A binder for this site has to cover exposed aromatic and aliphatic side chains while accommodating the polar and acidic groups around them. The target is an FeS cluster biogenesis domain-containing protein from Alicyclobacillus, and the binder is a helical minibinder of 80 residues. All structures and outcomes here are model predictions, which experiments might not bear out.

Target sequence: MQTKIGIRLTDGAKRHLSAWQAEEPSTLFRIQASPACGGANWMLTPVENAWDSDTVVQIEGFSFVYSNFLEYLMEDVELDWLEDEDFDGPIFRVGDNRFGCA

Starting binder: SKYLSAREQGLYFRDVAKEVVKERGLENVTLDSFLKTARRVLKRKGVSEEKIDDFVRNARDMYENEGPGAFIMMIKMLLN

Binder helices 1, 3 and 4 form the starting interface. Each step mutates the running best, beginning with this design.

## Step 1: Lys76Arg

Binder Lys76, in helix 4, grazes target Ala40. Tested against the running best, Lys76Arg is predicted to come out behind. The variant has no reliable pose, and so slight an original contact does not explain why.

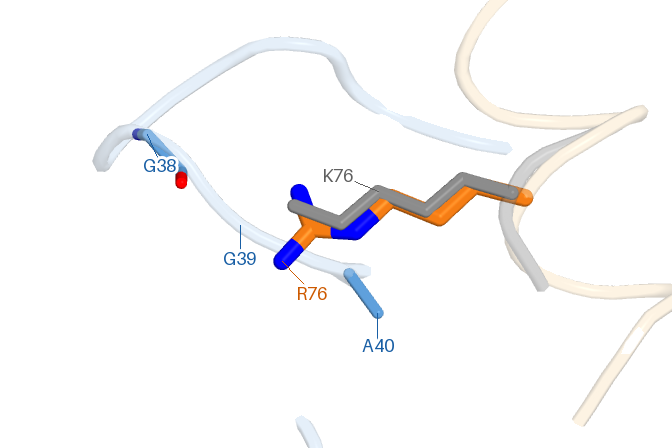
Lys76Arg is overlaid on the earlier pose near target Gly38, Gly39 and Ala40, with the old side chain gray, the new one orange and target residues blue. These views use one predicted model apiece and draw its polar contacts as dashes; a bond that most other predictions lack is treated as absent in the text.

## Step 2: Phe13Ile + Arg14Met

In helix 1, binder Phe13 rests against target Phe69, while Arg14 brushes target Tyr72. The predicted verdict on this pair is destabilizing for binding. No dependable pose emerges. Losing an aromatic contact may matter, but the two mutations cannot be separated here.

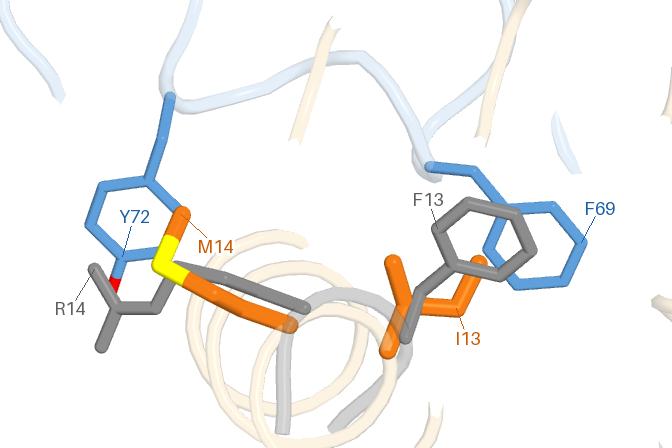
Phe13Ile + Arg14Met is overlaid on the earlier pose beside target Phe69 and Tyr72.

## Step 3: Glu66Ala

Consider Glu66Ala, in helix 3, where the glutamate forms a salt bridge with target Arg30 and lies against Trp51. It tends to worsen predicted binding, leaving the pose uncertain. Alanine has neither the charge nor the reach for these contacts, which probably help hold the starting arrangement.

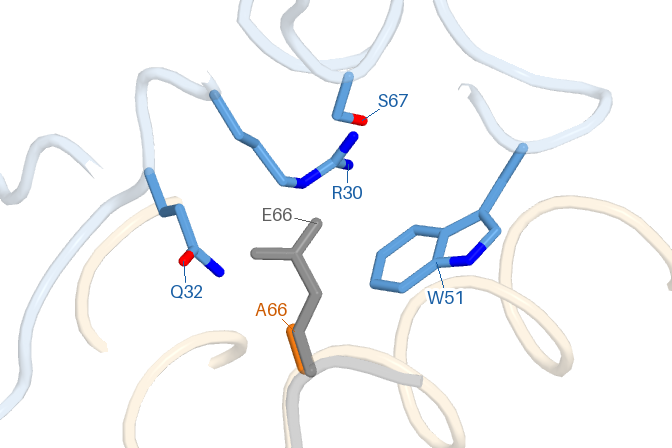
Glu66Ala is overlaid on the earlier pose near target Arg30 and Trp51.

## Step 4: Ser5Thr

Binder Ser5 sits in a loop, without steady target contact. Modelled in the complex, Ser5Thr is seemingly a far stronger binder, and it becomes the running best.

Thr5 makes no steady contact either, but the pose shifts. Binder Ala6 now meets target Glu71, and binder Asn58 hydrogen-bonds to target Asn68 and touches Phe69. Binder Arg7 and Gln9 lose their hydrogen bonds to target Tyr72 and Asn68, respectively, and binder Ala59 eases away from target Phe69. The benefit is presumably indirect; the contacts do not show how one added methyl group causes it.

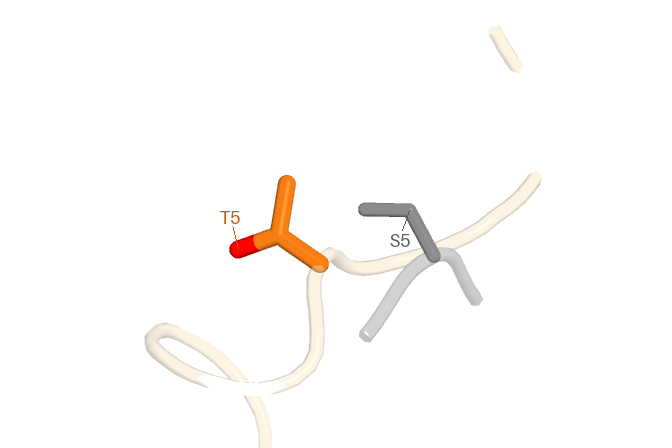
Ser5Thr is shown with no target residue close enough to draw.

## Step 5: Asn58Glu

Binder Asn58, in helix 3, touches target Ser53 and Phe69 and hydrogen-bonds to Asn68. Asn58Glu registers as a large predicted loss, with no trustworthy pose. Glutamate is longer, cannot donate a hydrogen bond and brings negative charge toward target Asp52, any of which could disfavor it.

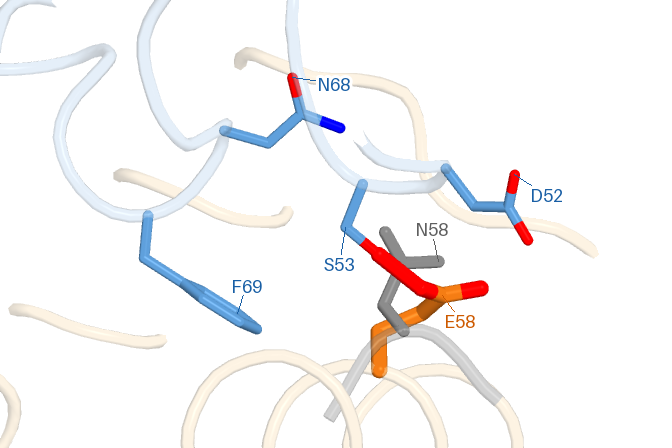
Asn58Glu is shown with target Asp52, Ser53, Asn68 and Phe69.

## Step 6: Gly10Met + Ala59Trp

Binder Gly10, in helix 1, skims target Asn68, Phe69 and Tyr72, and Ala59, in helix 3, skims target Phe69. In the model, the double variant looks like a much worse binder than the running best. Its placement is unresolved. Light contact need not mean spare room, and either larger side chain could crowd the target helix.

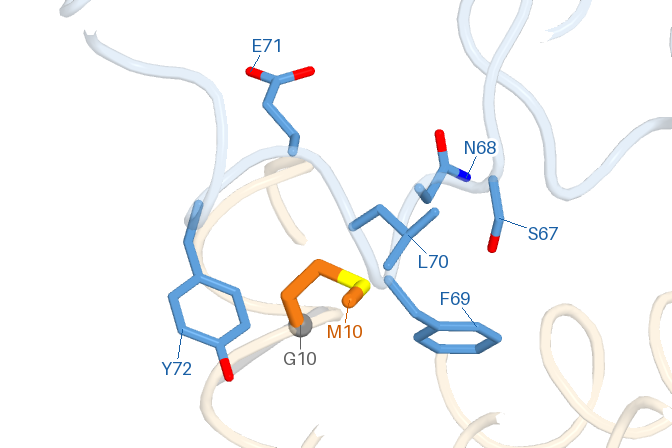
Gly10Met is overlaid on the earlier pose near target Asn68, Phe69 and Tyr72.

## Step 7: Ala6Pro

Binder Ala6, early in helix 1, lies against target Asn68 and Glu71. Ala6Pro is expected to fall behind the running best. Proline keeps both contacts, so they do not explain the decline.

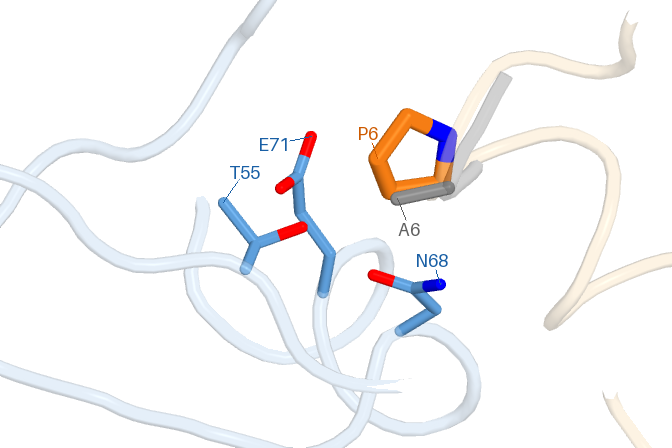
Ala6Pro is shown with target Thr55, Asn68 and Glu71.

## Step 8: Phe13Leu

This time binder Phe13, which contacts target Phe69, changes alone. The mutation is computed to be strongly destabilizing for binding, and no reliable pose remains. Leucine is also hydrophobic, so the size and flat face of the ring probably matter.

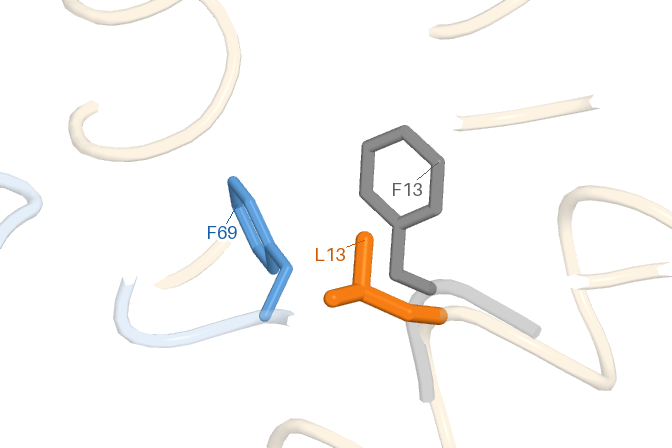
Phe13Leu is overlaid on the earlier pose beside target Phe69.

## Step 9: Lys76Arg + Met77Ile

In helix 4, binder Lys76 now grazes target Pro35, while Met77 reaches target Ala33, Ser34, Pro35, Ala40 and Phe99. Together the mutations tend to improve predicted binding, and both are carried forward.

Arg76 settles against target Pro35, and Ile77 keeps only target Ala33, Ser34 and Pro35. A compact, less flexible side chain may suit this strand. Lys76Arg alone fared worse, but before the pose shifted, so neither mutation can take sole credit.

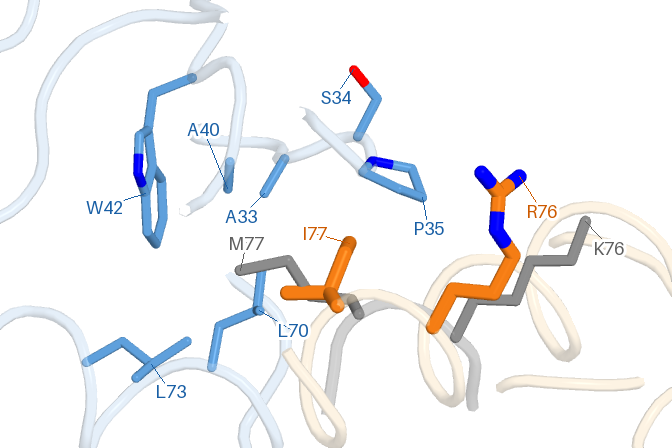
Lys76Arg + Met77Ile is shown near target Ala33, Ser34, Pro35 and Ala40.

## Step 10: Phe55Leu

Binder Phe55, in helix 3, also leans on target Phe69. The modelled Phe55Leu variant is seemingly no different as a binder, and the running best stands. Leu55 only brushes that ring, while binder Met73 gains contact with target Ser34. An aromatic side chain appears less necessary here than at position 13.

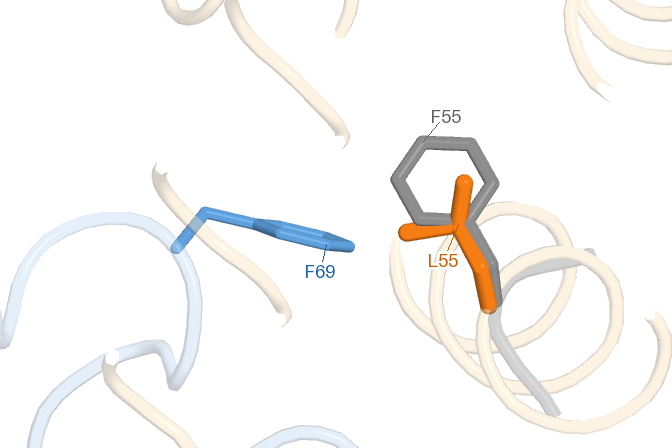
Phe55Leu is shown beside target Phe69.

## Step 11: Phe13Val + Asp61Glu

Binder Phe13 contacts target Phe69. Asp61, in helix 3, hydrogen-bonds to the backbone of target Asp52 and Ser53 and to the Ser53 side chain, despite Asp52's like charge. The pair comes out as a large computed loss, without a settled pose. Removing the ring may suffice to explain this, so the effect of lengthening the acid is unknown.

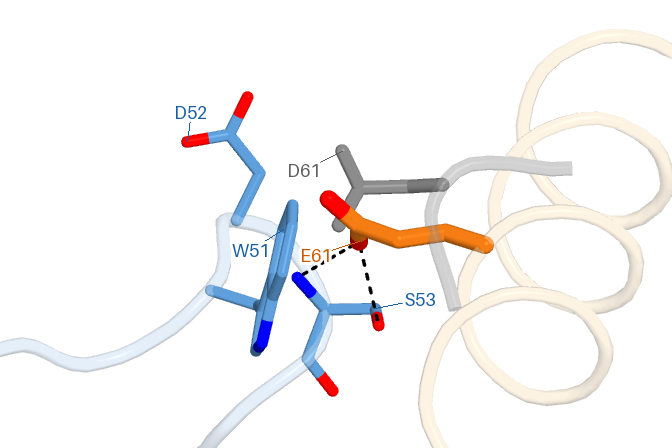
Asp61Glu is shown with target Trp51, Asp52 and Ser53.

## Step 12: Ala6Tyr

Binder Ala6 still sits against target Asn68 and Glu71. Ala6Tyr looks, by prediction, like a far worse binder than the running best. It finds no convincing pose, probably because a phenol ring is too bulky for this spot.

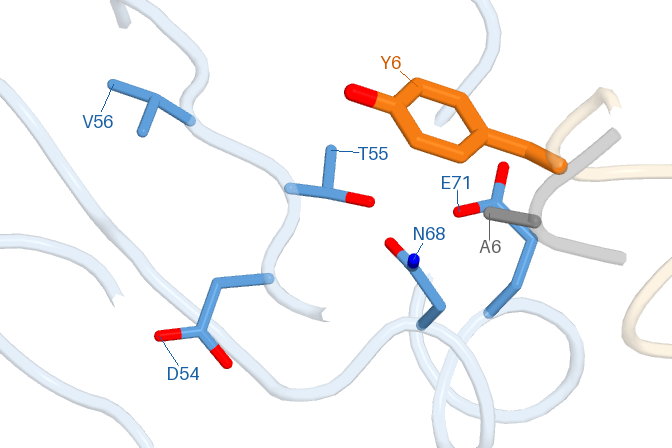
Ala6Tyr is shown with target Thr55, Asn68 and Glu71.

## Step 13: Ala6Pro

Proline again replaces binder Ala6 beside target Asn68 and Glu71, now with Arg76 and Ile77 present. This time the variant is predicted to finish level with the running best, and it is not kept. Both contacts persist. Proline seems to fit without adding anything, and the contacts do not explain the difference from step 7.

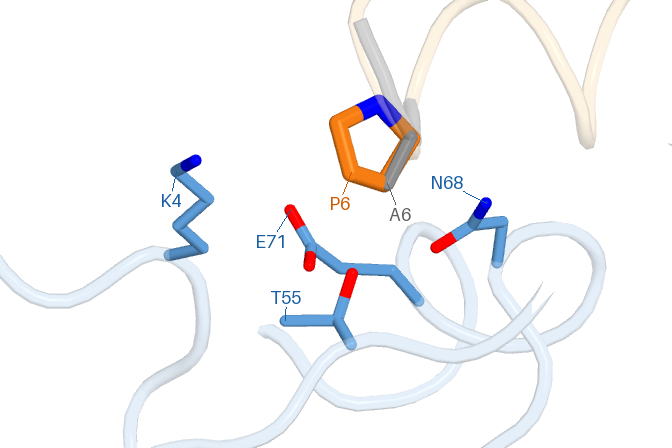
Ala6Pro is shown with target Lys4, Thr55, Asn68 and Glu71.

## Step 14: Arg7Tyr

Binder Arg7, in helix 1, lies along target Tyr72 and forms a salt bridge with Glu75. The computed verdict on Arg7Tyr is strongly destabilizing. The pose becomes uncertain, plausibly because neutral tyrosine cannot replace the charge pairing.

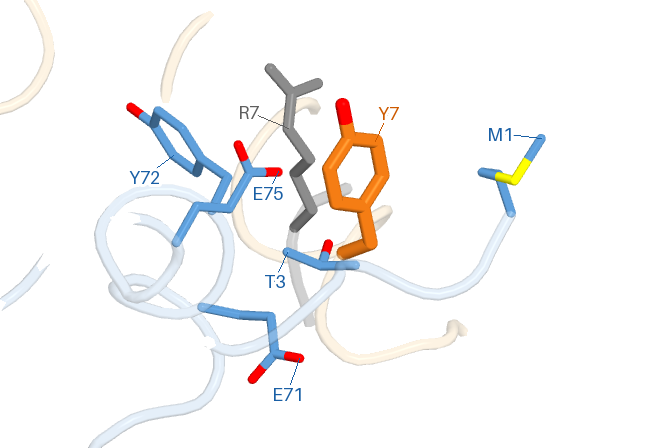
Arg7Tyr is shown with target Glu71, Tyr72 and Glu75.

## Step 15: Phe13Ser

Consider Phe13Ser, which puts a small polar group in place of the binder ring touching target Phe69. It sharply worsens predicted binding and yields no dependable pose. As with leucine, the likely cause is the missing ring, which may also support the binder's own fold.

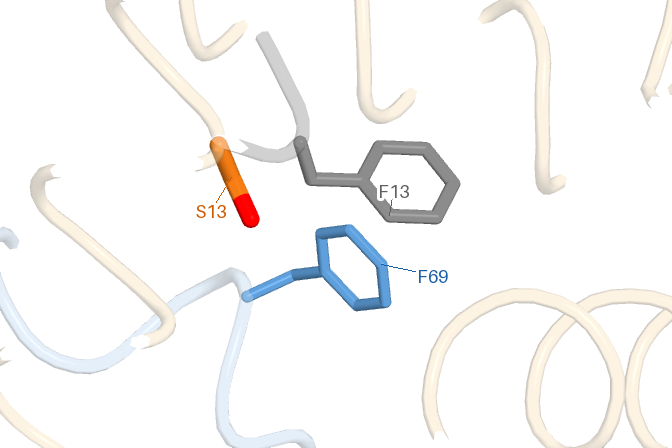
Phe13Ser is shown beside target Phe69.

## Step 16: Asn58Tyr

Binder Asn58 hydrogen-bonds to target Asn68 and touches Ser53 and Phe69. In the modelled complex, Asn58Tyr is seemingly a far weaker binder.

Tyr58 retains only target Ser53, and binder Asp61 loses its contacts with target Asp52. Binder Gln9 and Gly10 gain hydrogen bonds to target Asn68, and binder Arg14 meets target Tyr72, but these apparently do not compensate. Taken with the glutamate result, this suggests that position 58 needs a short, neutral hydrogen-bonding group.

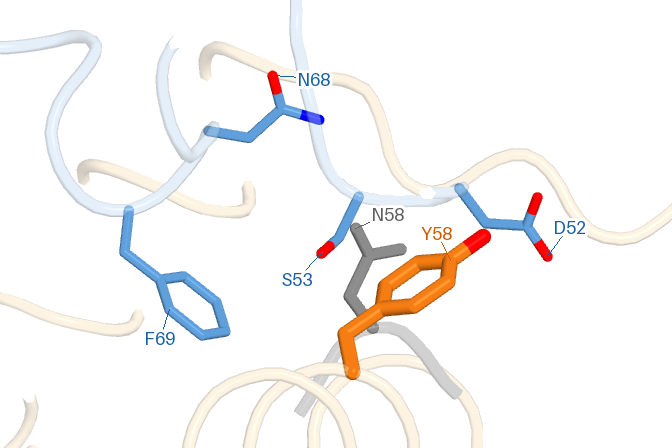
Asn58Tyr is shown with target Asp52, Ser53, Asn68 and Phe69.

## Step 17: Leu78His

Binder Leu78, in helix 4, rests against target Tyr72 and Leu73. Leu78His registers as a predicted gain and joins the running best.

His78 gives up target Leu73 but stays against Tyr72, and it hydrogen-bonds to both Tyr72 and the backbone of target Phe69. The imidazole ring probably helps by preserving some packing while satisfying polar groups that leucine cannot.

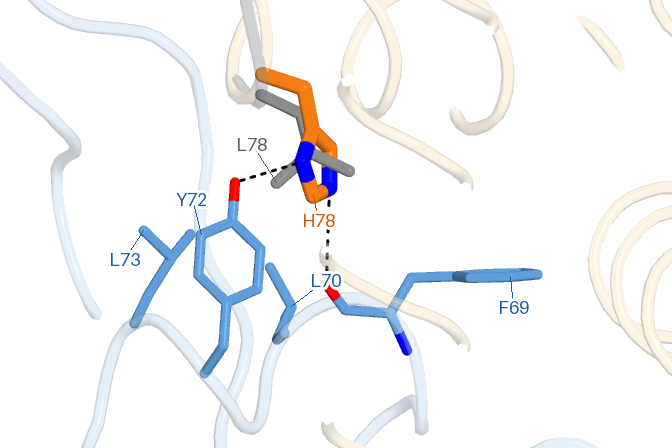
Leu78His is shown with target Phe69, Leu70, Tyr72 and Leu73.

## Step 18: Arg76Thr

Binder Arg76 lies against target Pro35. Arg76Thr looks neither better nor worse than the running best in predicted binding, so arginine stays. Threonine keeps the contact, suggesting that neither length nor positive charge is essential here.

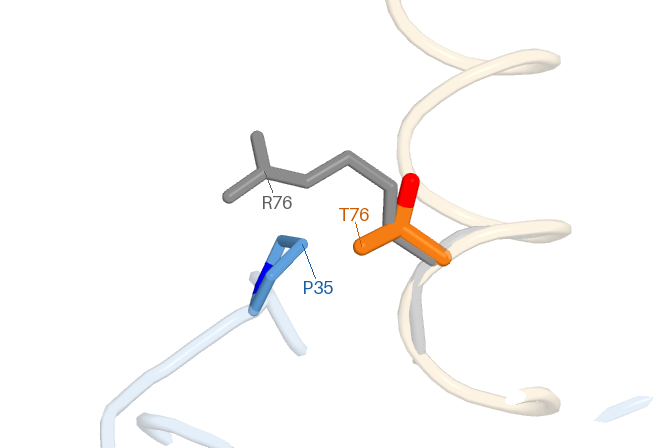
Arg76Thr is shown beside target Pro35.

## Step 19: Gln9Trp

Binder Gln9, in helix 1, fits against target Asn68 and Phe69. Gln9Trp is expected to land far behind the running best. No reliable pose emerges, perhaps because the rigid indole cannot fit where flexible glutamine does.

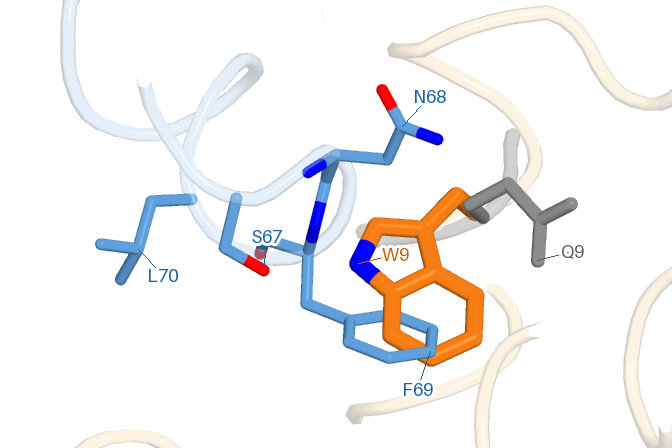
Gln9Trp is overlaid on the earlier pose near target Asn68 and Phe69.

## What this target wants

The overall best design carries Ser5Thr + Lys76Arg + Met77Ile + Leu78His. It is predicted to bind far better than the starting design, and its interface is modelled with confidence.

Final binder: SKYLTAREQGLYFRDVAKEVVKERGLENVTLDSFLKTARRVLKRKGVSEEKIDDFVRNARDMYENEGPGAFIMMIRIHLN

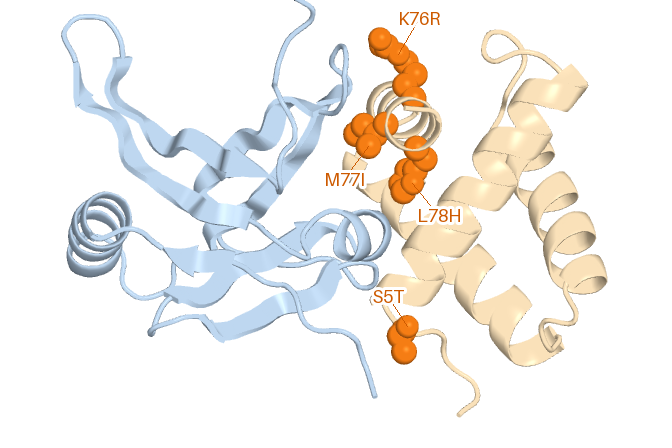
The final complex shows the target in pale blue and the binder in pale orange, with side chains that differ from the start as orange spheres.

The predictions favor a largely hydrophobic enclosure of target Phe69, involving binder Phe13, Phe55, Ala59, Met62 and Met74. Position 13 appears to need its aromatic ring, whereas 55 tolerates leucine.

Around this core they favor well-placed polar groups: Asn58 for target Asn68, Arg7 for target Glu75, and His78 for target Tyr72 and the Phe69 backbone. Binder Asp61 engages the target's Asp52 and Ser53, though it is never mutated alone. Binder Glu66 seems to matter in the starting pose, but ends up near target Asp54 without its salt bridge, so its final value is unclear.

Beside target Pro35, Ile77 is favored in combination with Arg76, and position 76 also accepts threonine. Thr5 is strongly favored despite making no steady contact. The predictions argue against bulky rings at binder positions 6, 9 and 58, an acid at 58, tyrosine in place of Arg7, and enlarging 10 and 59 together.